# Substitutions in a helical minibinder against a bacterial DUF2620 domain-containing protein

Target sequence: MKKIVIGGQIDKNEVKDLVEKFSEGQFEIDIKSDLDAAMAVKSGQADYYVGACNTGGGGALAMALALLGRENCVTVSMPGNVMPEAEIRENVQSGKTAFGFTAQHKETVIPIIMDELKKTII

Starting binder sequence: DDELRRFIRFFFKEFKRQLAEYRAFAAKSGGDGGRRYLRELYAEYRRSLAEMMREYRERERRERQ

Computed backbone of the complex, before any changes:
């Protein structure tokens, strides 16, 4: 079973709840510190990282960028700016493993990310 | 110590690489908005590093017990 780890600096429980809702039981989901979450993905103990902060990049992805590299990470929203849905889907399809966004957009971006991640399982 | 120093070097190397992309994005957002975004981004990175440093020191302390 694929595993998603929840990091980020804010709204960890709310992000986890949304990821669980849209996973439809197809993923194991855990909250970890950002360091532990990024290490889990780097080691292969987890498959994906999802995290929220204020900027979408810094507090959500700082550890993931350091451990996984920027080619594996994507910011899907910034304050006042949500990446177009098709582009979000393209980033998941291309194999990104770490997703950062502003907490205010969690309800917009998480369903799209999860819809694509579920397709990679089947 | 040596593991931590290596991680800190990688952390700043990746931050520098990614920062160029965030600066380009912030420039499209315009003057004061872009600067406020970058200031918050720097603050978040500093917070992440400080939290990692605390976790690393706690791990070292337990391993010495």
């Amino acid at each position: 079973m694929k595993k998603i780890v929840i990091g980020g600096q804010i709204d960890k429980n709310e992000v986890k709840d949304l990821v669980e809702k849209f996973s439809e039981g197809q993923f194991e989901i855990d909250i970890k510190s950002d360091l532990d979450a990024a290490m889990a993905v780097k080691s292969g103990q987890a498959d994906y990282y999802v995290g929220a902060c204020n900027t979408g990049g810094g507090g959500a992805l700082a550890m993931a960028l350091a451990l996984l590299g920027r080619e594996n990470c994507v910011t899907v929203s910034m304050p006042g700016n949500v990446m177009p849905e098709a582009e979000i889907r393209e980033n998941v399809q291309s194999g990104k493993t770490a997703f950062g966004f502003t907490a205010q957009h969690k309800e917009t971006v998480i369903p799209i990310i999860m819809d694509e991640l579920k397709k990679t399982i089947i | 110590d040596d593991e931590l120093r290596r991680f800190i070097r990688f952390f700043f190397k990746e931050f520098k690489r990614q920062l160029a992309e965030y600066r380009a994005f912030a420039a499209k957002s315009g003057g004061d908005g872009g600067r406020r975004y970058l200031r918050e981004l720097y603050a978040e990175y500093r917070r992440s590093l400080a939290e990692m440093m605390r976790e690393y020191r706690e791990r070292e302390r337990r391993e010495r017990q």

The target site included a glycine-rich loop (N54 to G59), a largely nonpolar helical surface (A62, M63, L65, A66, L67) with R70 nearby, and a loop carrying M78, P79 and N81. Q9 and the stretch from S33 to D36 completed it. The 65-residue binder lay against this site with two helices.

Nothing was measured at the bench, and all structures and outcomes here were computed predictions. Each candidate was made from, and compared with, the best design up to that point, called the parent sequence.

## F25E/L41V

F25E/L41V was predicted to bind much more weakly. In the parent sequence, F25 on the binder's first helix rested against target M78 and N81, while L41 on the second helix covered target T55 and G57. The candidate could not be placed reliably. A charge beside methionine and a shorter side chain over the loop could each have hurt, but their effects were not separated.

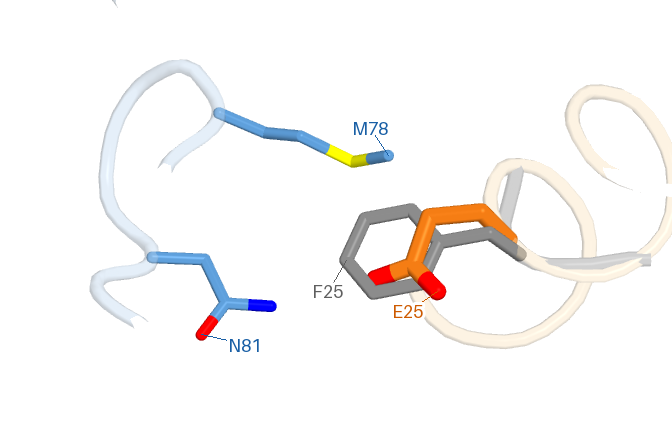
F25E beside target M78 and N81, overlaid on the parent's pose, with the old side chain gray, the new one orange and target residues blue. The close-ups each come from a single predicted structure, whose polar contacts are dashed; the text follows the consensus of the predictions, so the two can differ.

## Y22H

Y22H left predicted binding about the same and was not kept. Binder Y22, on the first helix, touched target G57 and M78, whereas the smaller histidine reached only G57. The tyrosine made no hydrogen bond to the target in this background, so there may have been little to lose.

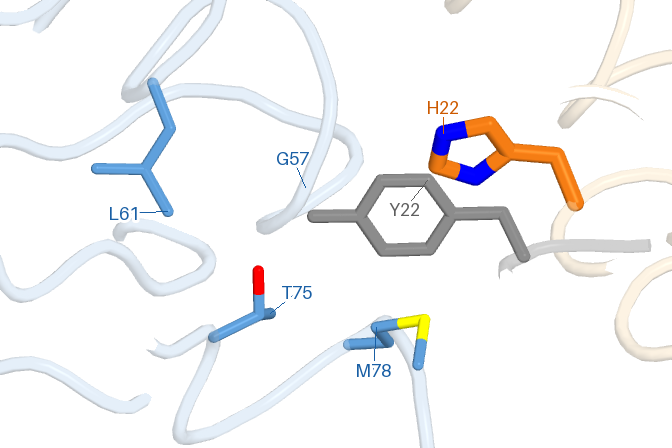
Y22H with target G57, L61, T75 and M78.

## E14R

The modelled interface neither improved nor deteriorated appreciably with E14R, and the parent sequence stayed. On the first helix, arginine kept the glutamate's contacts with target L65 and A66, added G69, and hydrogen-bonded to the L65 and A66 backbone instead of that of R70. Binder Y45 meanwhile lost target G58 and A62, so gains and losses may have cancelled.

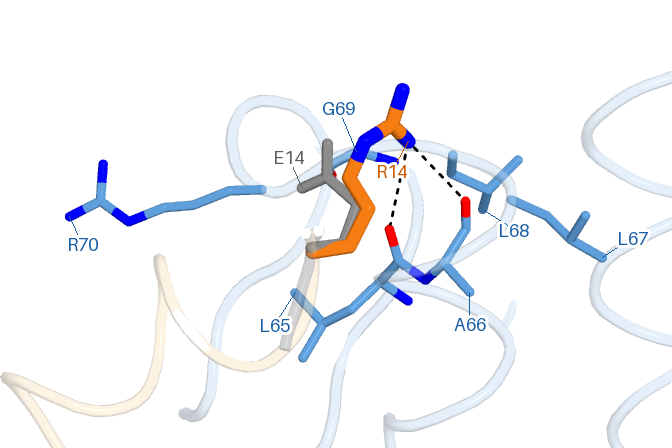
E14R with target L65, A66, G69 and R70.

## Y37L

With Y37L the modelled interface improved greatly, and this candidate became the parent sequence. Binder Y37, on the second helix, had touched target T55, M78 and P79 and hydrogen-bonded to the T55 backbone. Leucine kept only nonpolar contact with T55 and P79.

Binder Y22 now took over the hydrogen bond to the T55 backbone, and binder Q18 formed one to the backbone of target G58. The smaller side chain plausibly let the first helix settle against the loop, a reminder that a residue can give up contacts and still help its neighbours.

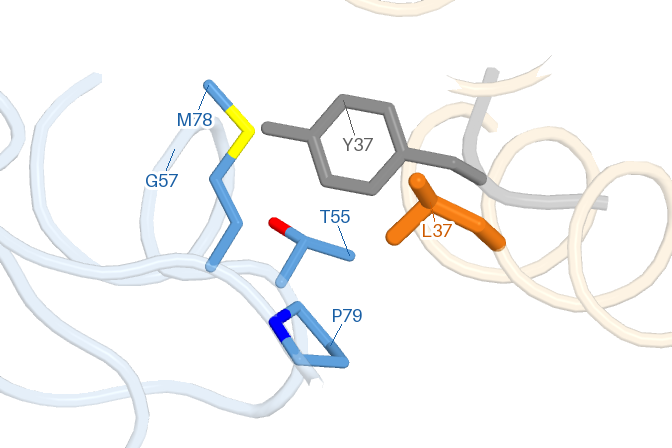
Y37L with target T55, G57, M78 and P79.

## E51Q

E51Q made no real difference to predicted binding and was set aside. Binder E51, on the second helix, sat near the like charge of target D34, and glutamine only grazed S33 and D34. Any repulsion it relieved was apparently minor.

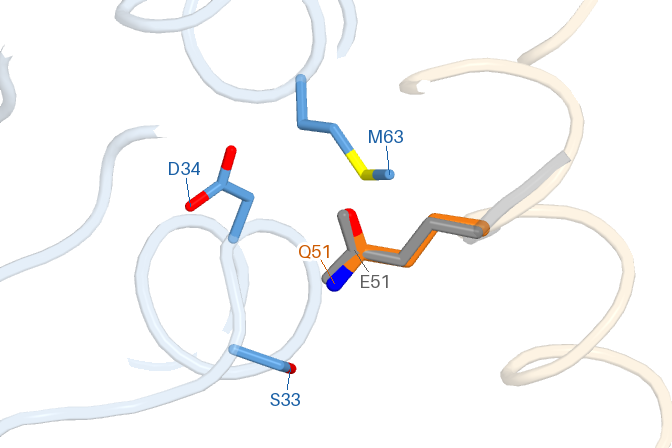
E51Q with target S33, D34 and M63.

## Y22H in the Y37L background

This time Y22H was predicted to bind much more weakly. Binder Y22 now hydrogen-bonded to the backbone of target T55 and G57. Histidine touched G57 and M78 but made neither bond, and binder Q18 lost its bond to G58. The same substitution probably became costly because the tyrosine had acquired a role that the shorter ring could not fill.

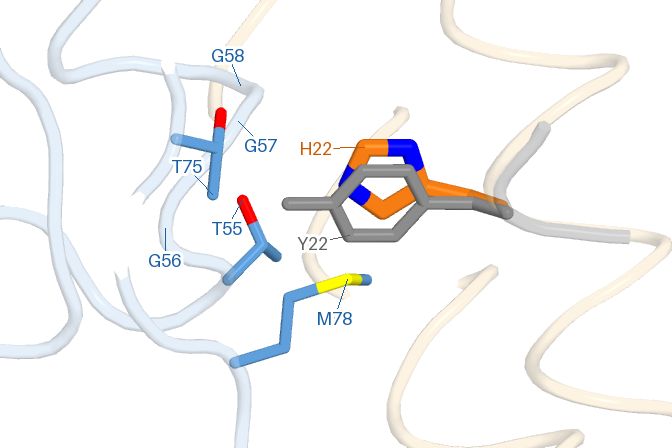
Y22H with target T55, G57, G58 and M78.

## E14Q

The E14Q candidate was predicted to bind more tightly and became the parent sequence. Both side chains lay against target L65. Elsewhere, binder F11 regained contact with target M63, while binder Q18 touched L65 and moved its backbone hydrogen bond from G58 to G57. A neutral amide may have suited this nonpolar edge better than either charged residue, though the contacts at position 14 did not explain the gain.

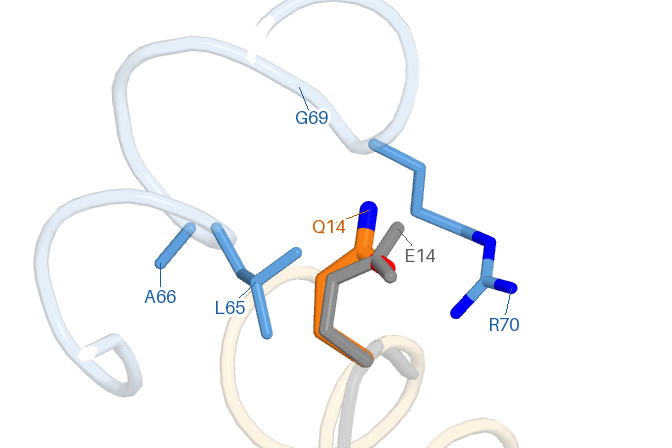
E14Q with target L65, A66, G69 and R70.

## Y22H in the E14Q/Y37L background

Here Y22H made the modelled interface deteriorate. Histidine again touched target G57 and M78 while giving up the hydrogen bonds to the T55 and G57 backbone. The penalty was smaller than before but pointed to the same role for the tyrosine hydroxyl.

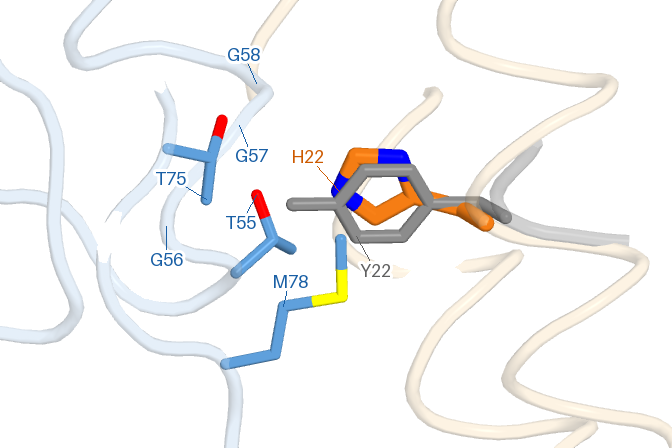
Y22H with target T55, G56, G57 and M78.

## Y42R

Predicted binding was essentially unchanged by Y42R, which was not adopted. Neither residue at this second-helix position made lasting contact with the target, which probably explained why such a different side chain was tolerated.

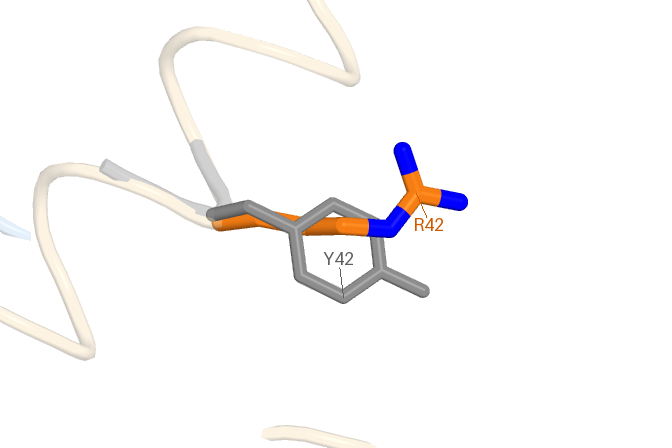
Y42R, with no target residue near enough to be drawn.

## E40D

E40D left the modelled interface about as good as before and was not carried forward. Binder E40, on the second helix, hydrogen-bonded to target N54 and touched N54 and T55. Aspartate, one methylene shorter, only brushed T55, and binder R47 lost its bond to target Q9. Those interactions seemed dispensable in this candidate.

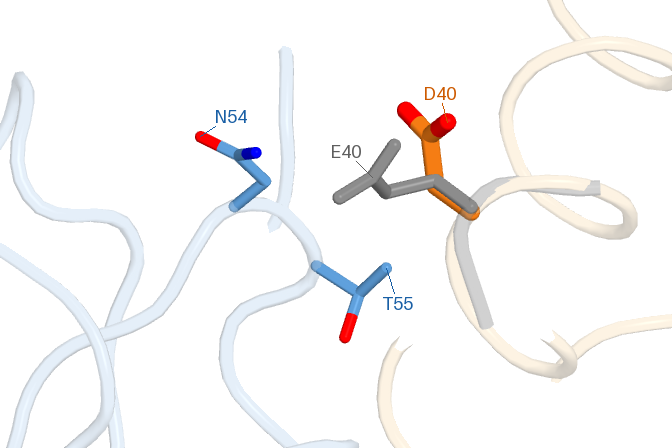
E40D with target N54 and T55.

## Q18E

For Q18E, predicted binding was far weaker. Binder Q18, on the first helix, touched target L65 and hydrogen-bonded to R70 and the G57 backbone. Glutamate touched G57 and L65 and bonded to the G58 backbone, but lost the R70 bond despite its complementary charge. Holding a carboxylate against leucine and glycine without a salt bridge likely carried a desolvation cost.

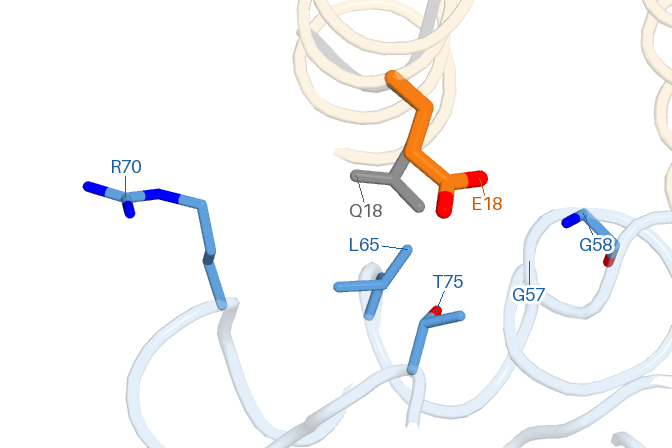
Q18E with target G57, G58, L65 and R70.

## R47E

The modelled interface deteriorated with R47E. Binder R47, on the second helix, hydrogen-bonded to target Q9, which glutamate scarcely reached. Binder R59 also lost a salt bridge to target D36. Because the Q9 bond had vanished harmlessly with E40D, the charge reversal or the lost salt bridge may have mattered more.

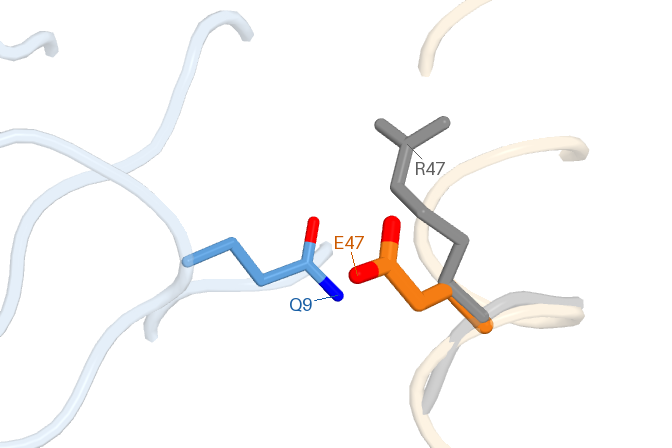
R47E with target Q9.

## S48A

S48A was predicted to bind about as tightly as the parent sequence, which was retained. Removing this second-helix hydroxyl ended a hydrogen bond to target Q9 and left only glancing contact with Q9, A62 and M63. The bond was probably worth little, or alanine's helix preference compensated.

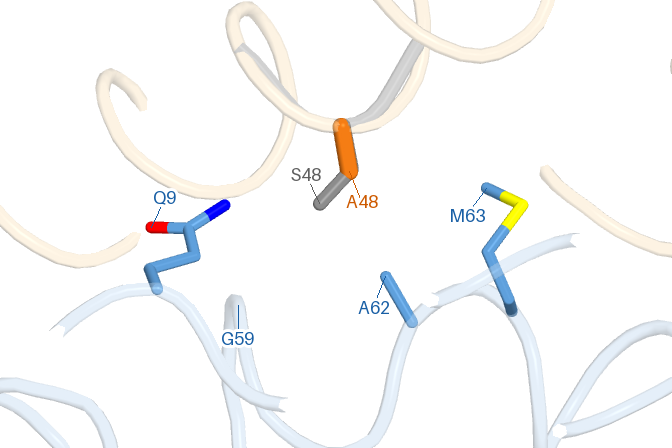
S48A with target Q9, G59, A62 and M63.

## F7L/Q18T

Together, F7L and Q18T improved the modelled interface, and the pair entered the parent sequence. On the first helix, L7 kept the phenylalanine's contacts with target M63 and L67 but not A66. T18 kept the hydrogen bond to R70 while releasing G57 and L65, and binder Q14 gained a backbone hydrogen bond with R70.

Smaller side chains may have let this helix sit better beside R70, although neither substitution could be credited alone. The binder R59 salt bridge to target D36 was lost here too, so it was evidently not essential.

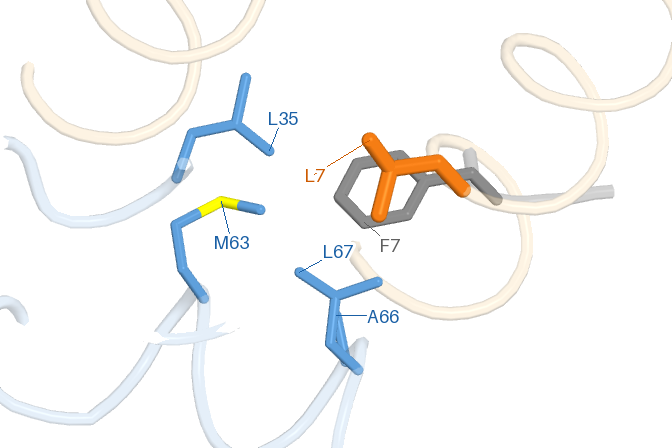
F7L with target L35, M63, A66 and L67.

## Y22D/L41K

Y22D/L41K was expected to bind far more weakly, and no dependable binding arrangement emerged. In the parent sequence, Y22 bonded to the target loop backbone and touched T55 and M78, while L41 also rested on T55. Putting charges at both positions probably disrupted this snug region, though the blame could not be divided.

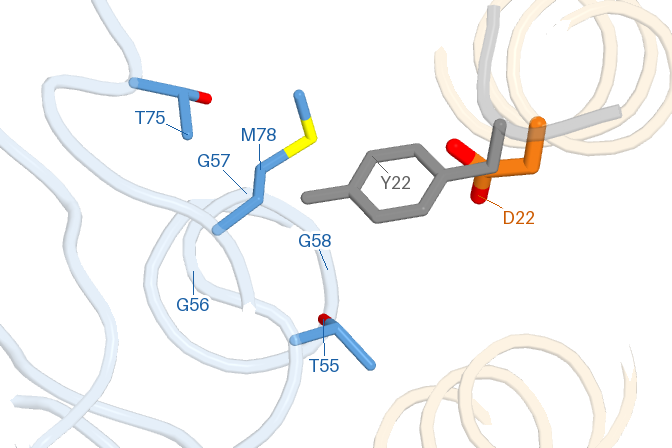
Y22D, overlaid on the parent's pose, with target T55, G57 and M78.

## F11I/Y45F

Weaker binding was predicted for F11I/Y45F. Binder F11 had covered target A62 and M63, while isoleucine shifted to M63 and A66. Binder Y45 had rested on target G58 and A62, which phenylalanine hardly met. Binder L7 also lost M63. Poorer coverage around A62 was a plausible cause, from either substitution or both.

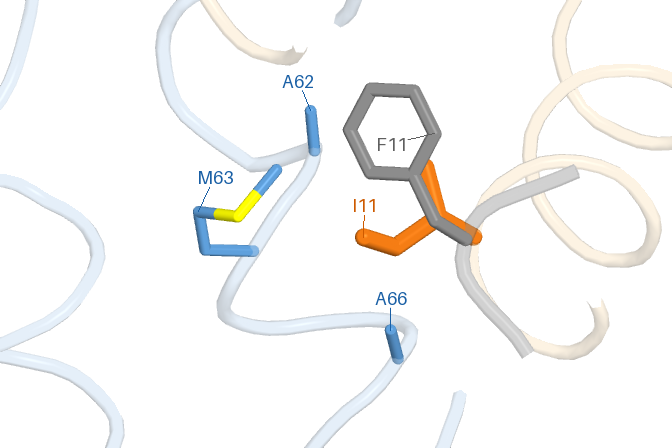
F11I with target A62, M63 and A66.

## R17E/E44A

The modelled interface deteriorated sharply with R17E/E44A, leaving no trustworthy placement. Binder R17 had lain against target R70 despite their like charges. Binder E44, on the second helix, had hydrogen-bonded to the backbone of target N54, T55 and G59 and to the T55 side chain.

Glycine-rich loops often cradle anions with their backbone NH groups, and alanine offered no carboxylate. That loss was the likelier cause, but R17E was never tested separately.

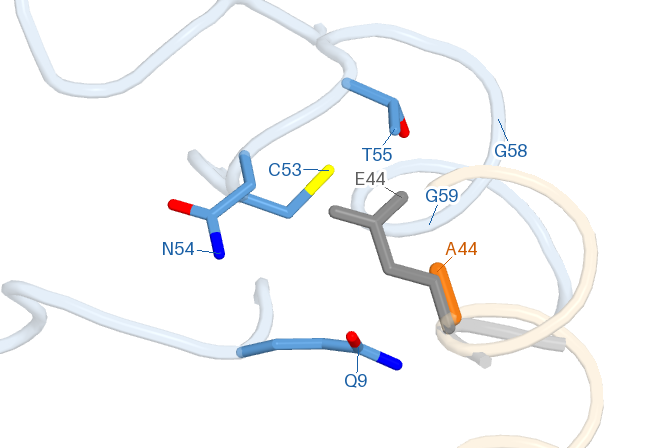
E44A with target Q9, C53, N54, T55, G58 and G59.

## Y22F/Y45F

Y22F/Y45F, which removed a hydroxyl from each binder helix, was predicted to bind much more weakly. F22 still touched target T55 and M78, along with G57, but could not hydrogen-bond to the loop backbone. F45 no longer held contact with G58 or A62. The result fitted the histidine candidates, although Y45F may have contributed.

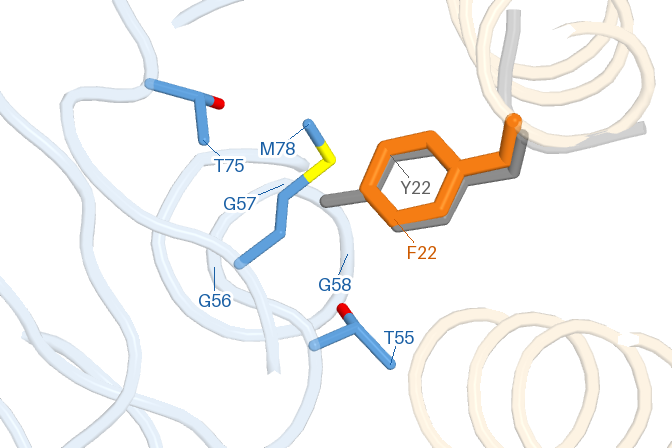
Y22F with target T55, G57, G58 and M78.

## Y22M/R47S

Predicted binding fell steeply with Y22M/R47S, and the candidate's position on the target was uncertain. Methionine lacked the ring and hydroxyl that binder Y22 presented to target T55, G57 and M78, and serine was probably too short to replace binder R47 at target Q9. Earlier single substitutions had hurt at both positions, so both may have mattered.

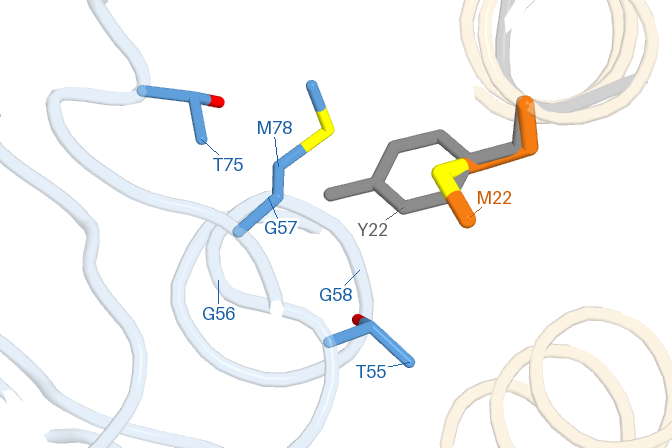
Y22M, overlaid on the parent's pose, with target T55, G57 and M78.

## The final design and what the predictions favored

The best design overall carried F7L/E14Q/Q18T/Y37L. Its interface was modelled with confidence, and it was predicted to bind much more tightly than the starting design.

Final binder sequence: DDELRRLIRFFFKQFKRTLAEYRAFAAKSGGDGGRRLLRELYAEYRRSLAEMMREYRERERRERQ

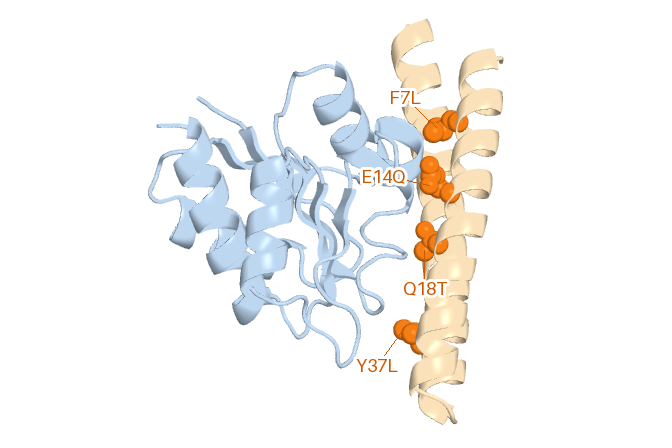
The final complex, with the target pale blue, the binder pale orange and the side chains that differ from the start as orange spheres.

At the target's glycine-rich loop, the predictions favored a binder tyrosine at 22 to hydrogen-bond with the backbone, and leucine rather than tyrosine at 37, against target T55 and P79. Glutamate at 44 appeared to anchor the same loop, and F25 and L41 supplied nonpolar cover nearby, though these three were only changed in pairs with other positions.

Along the target helix, the favored combination was binder L7, F11 and Y45 over A62, M63 and L67, with neutral polar residues at 14 and 18 beside R70 and E21 forming a salt bridge to it. Arginine was preferred to glutamate at 47, while binder positions 40, 42, 48 and 51 tolerated the substitutions tried. The predictions argued against replacing Y22 once it bonded to the loop, placing glutamate at 18, or bringing charges into the nonpolar contacts around target T55 and M78.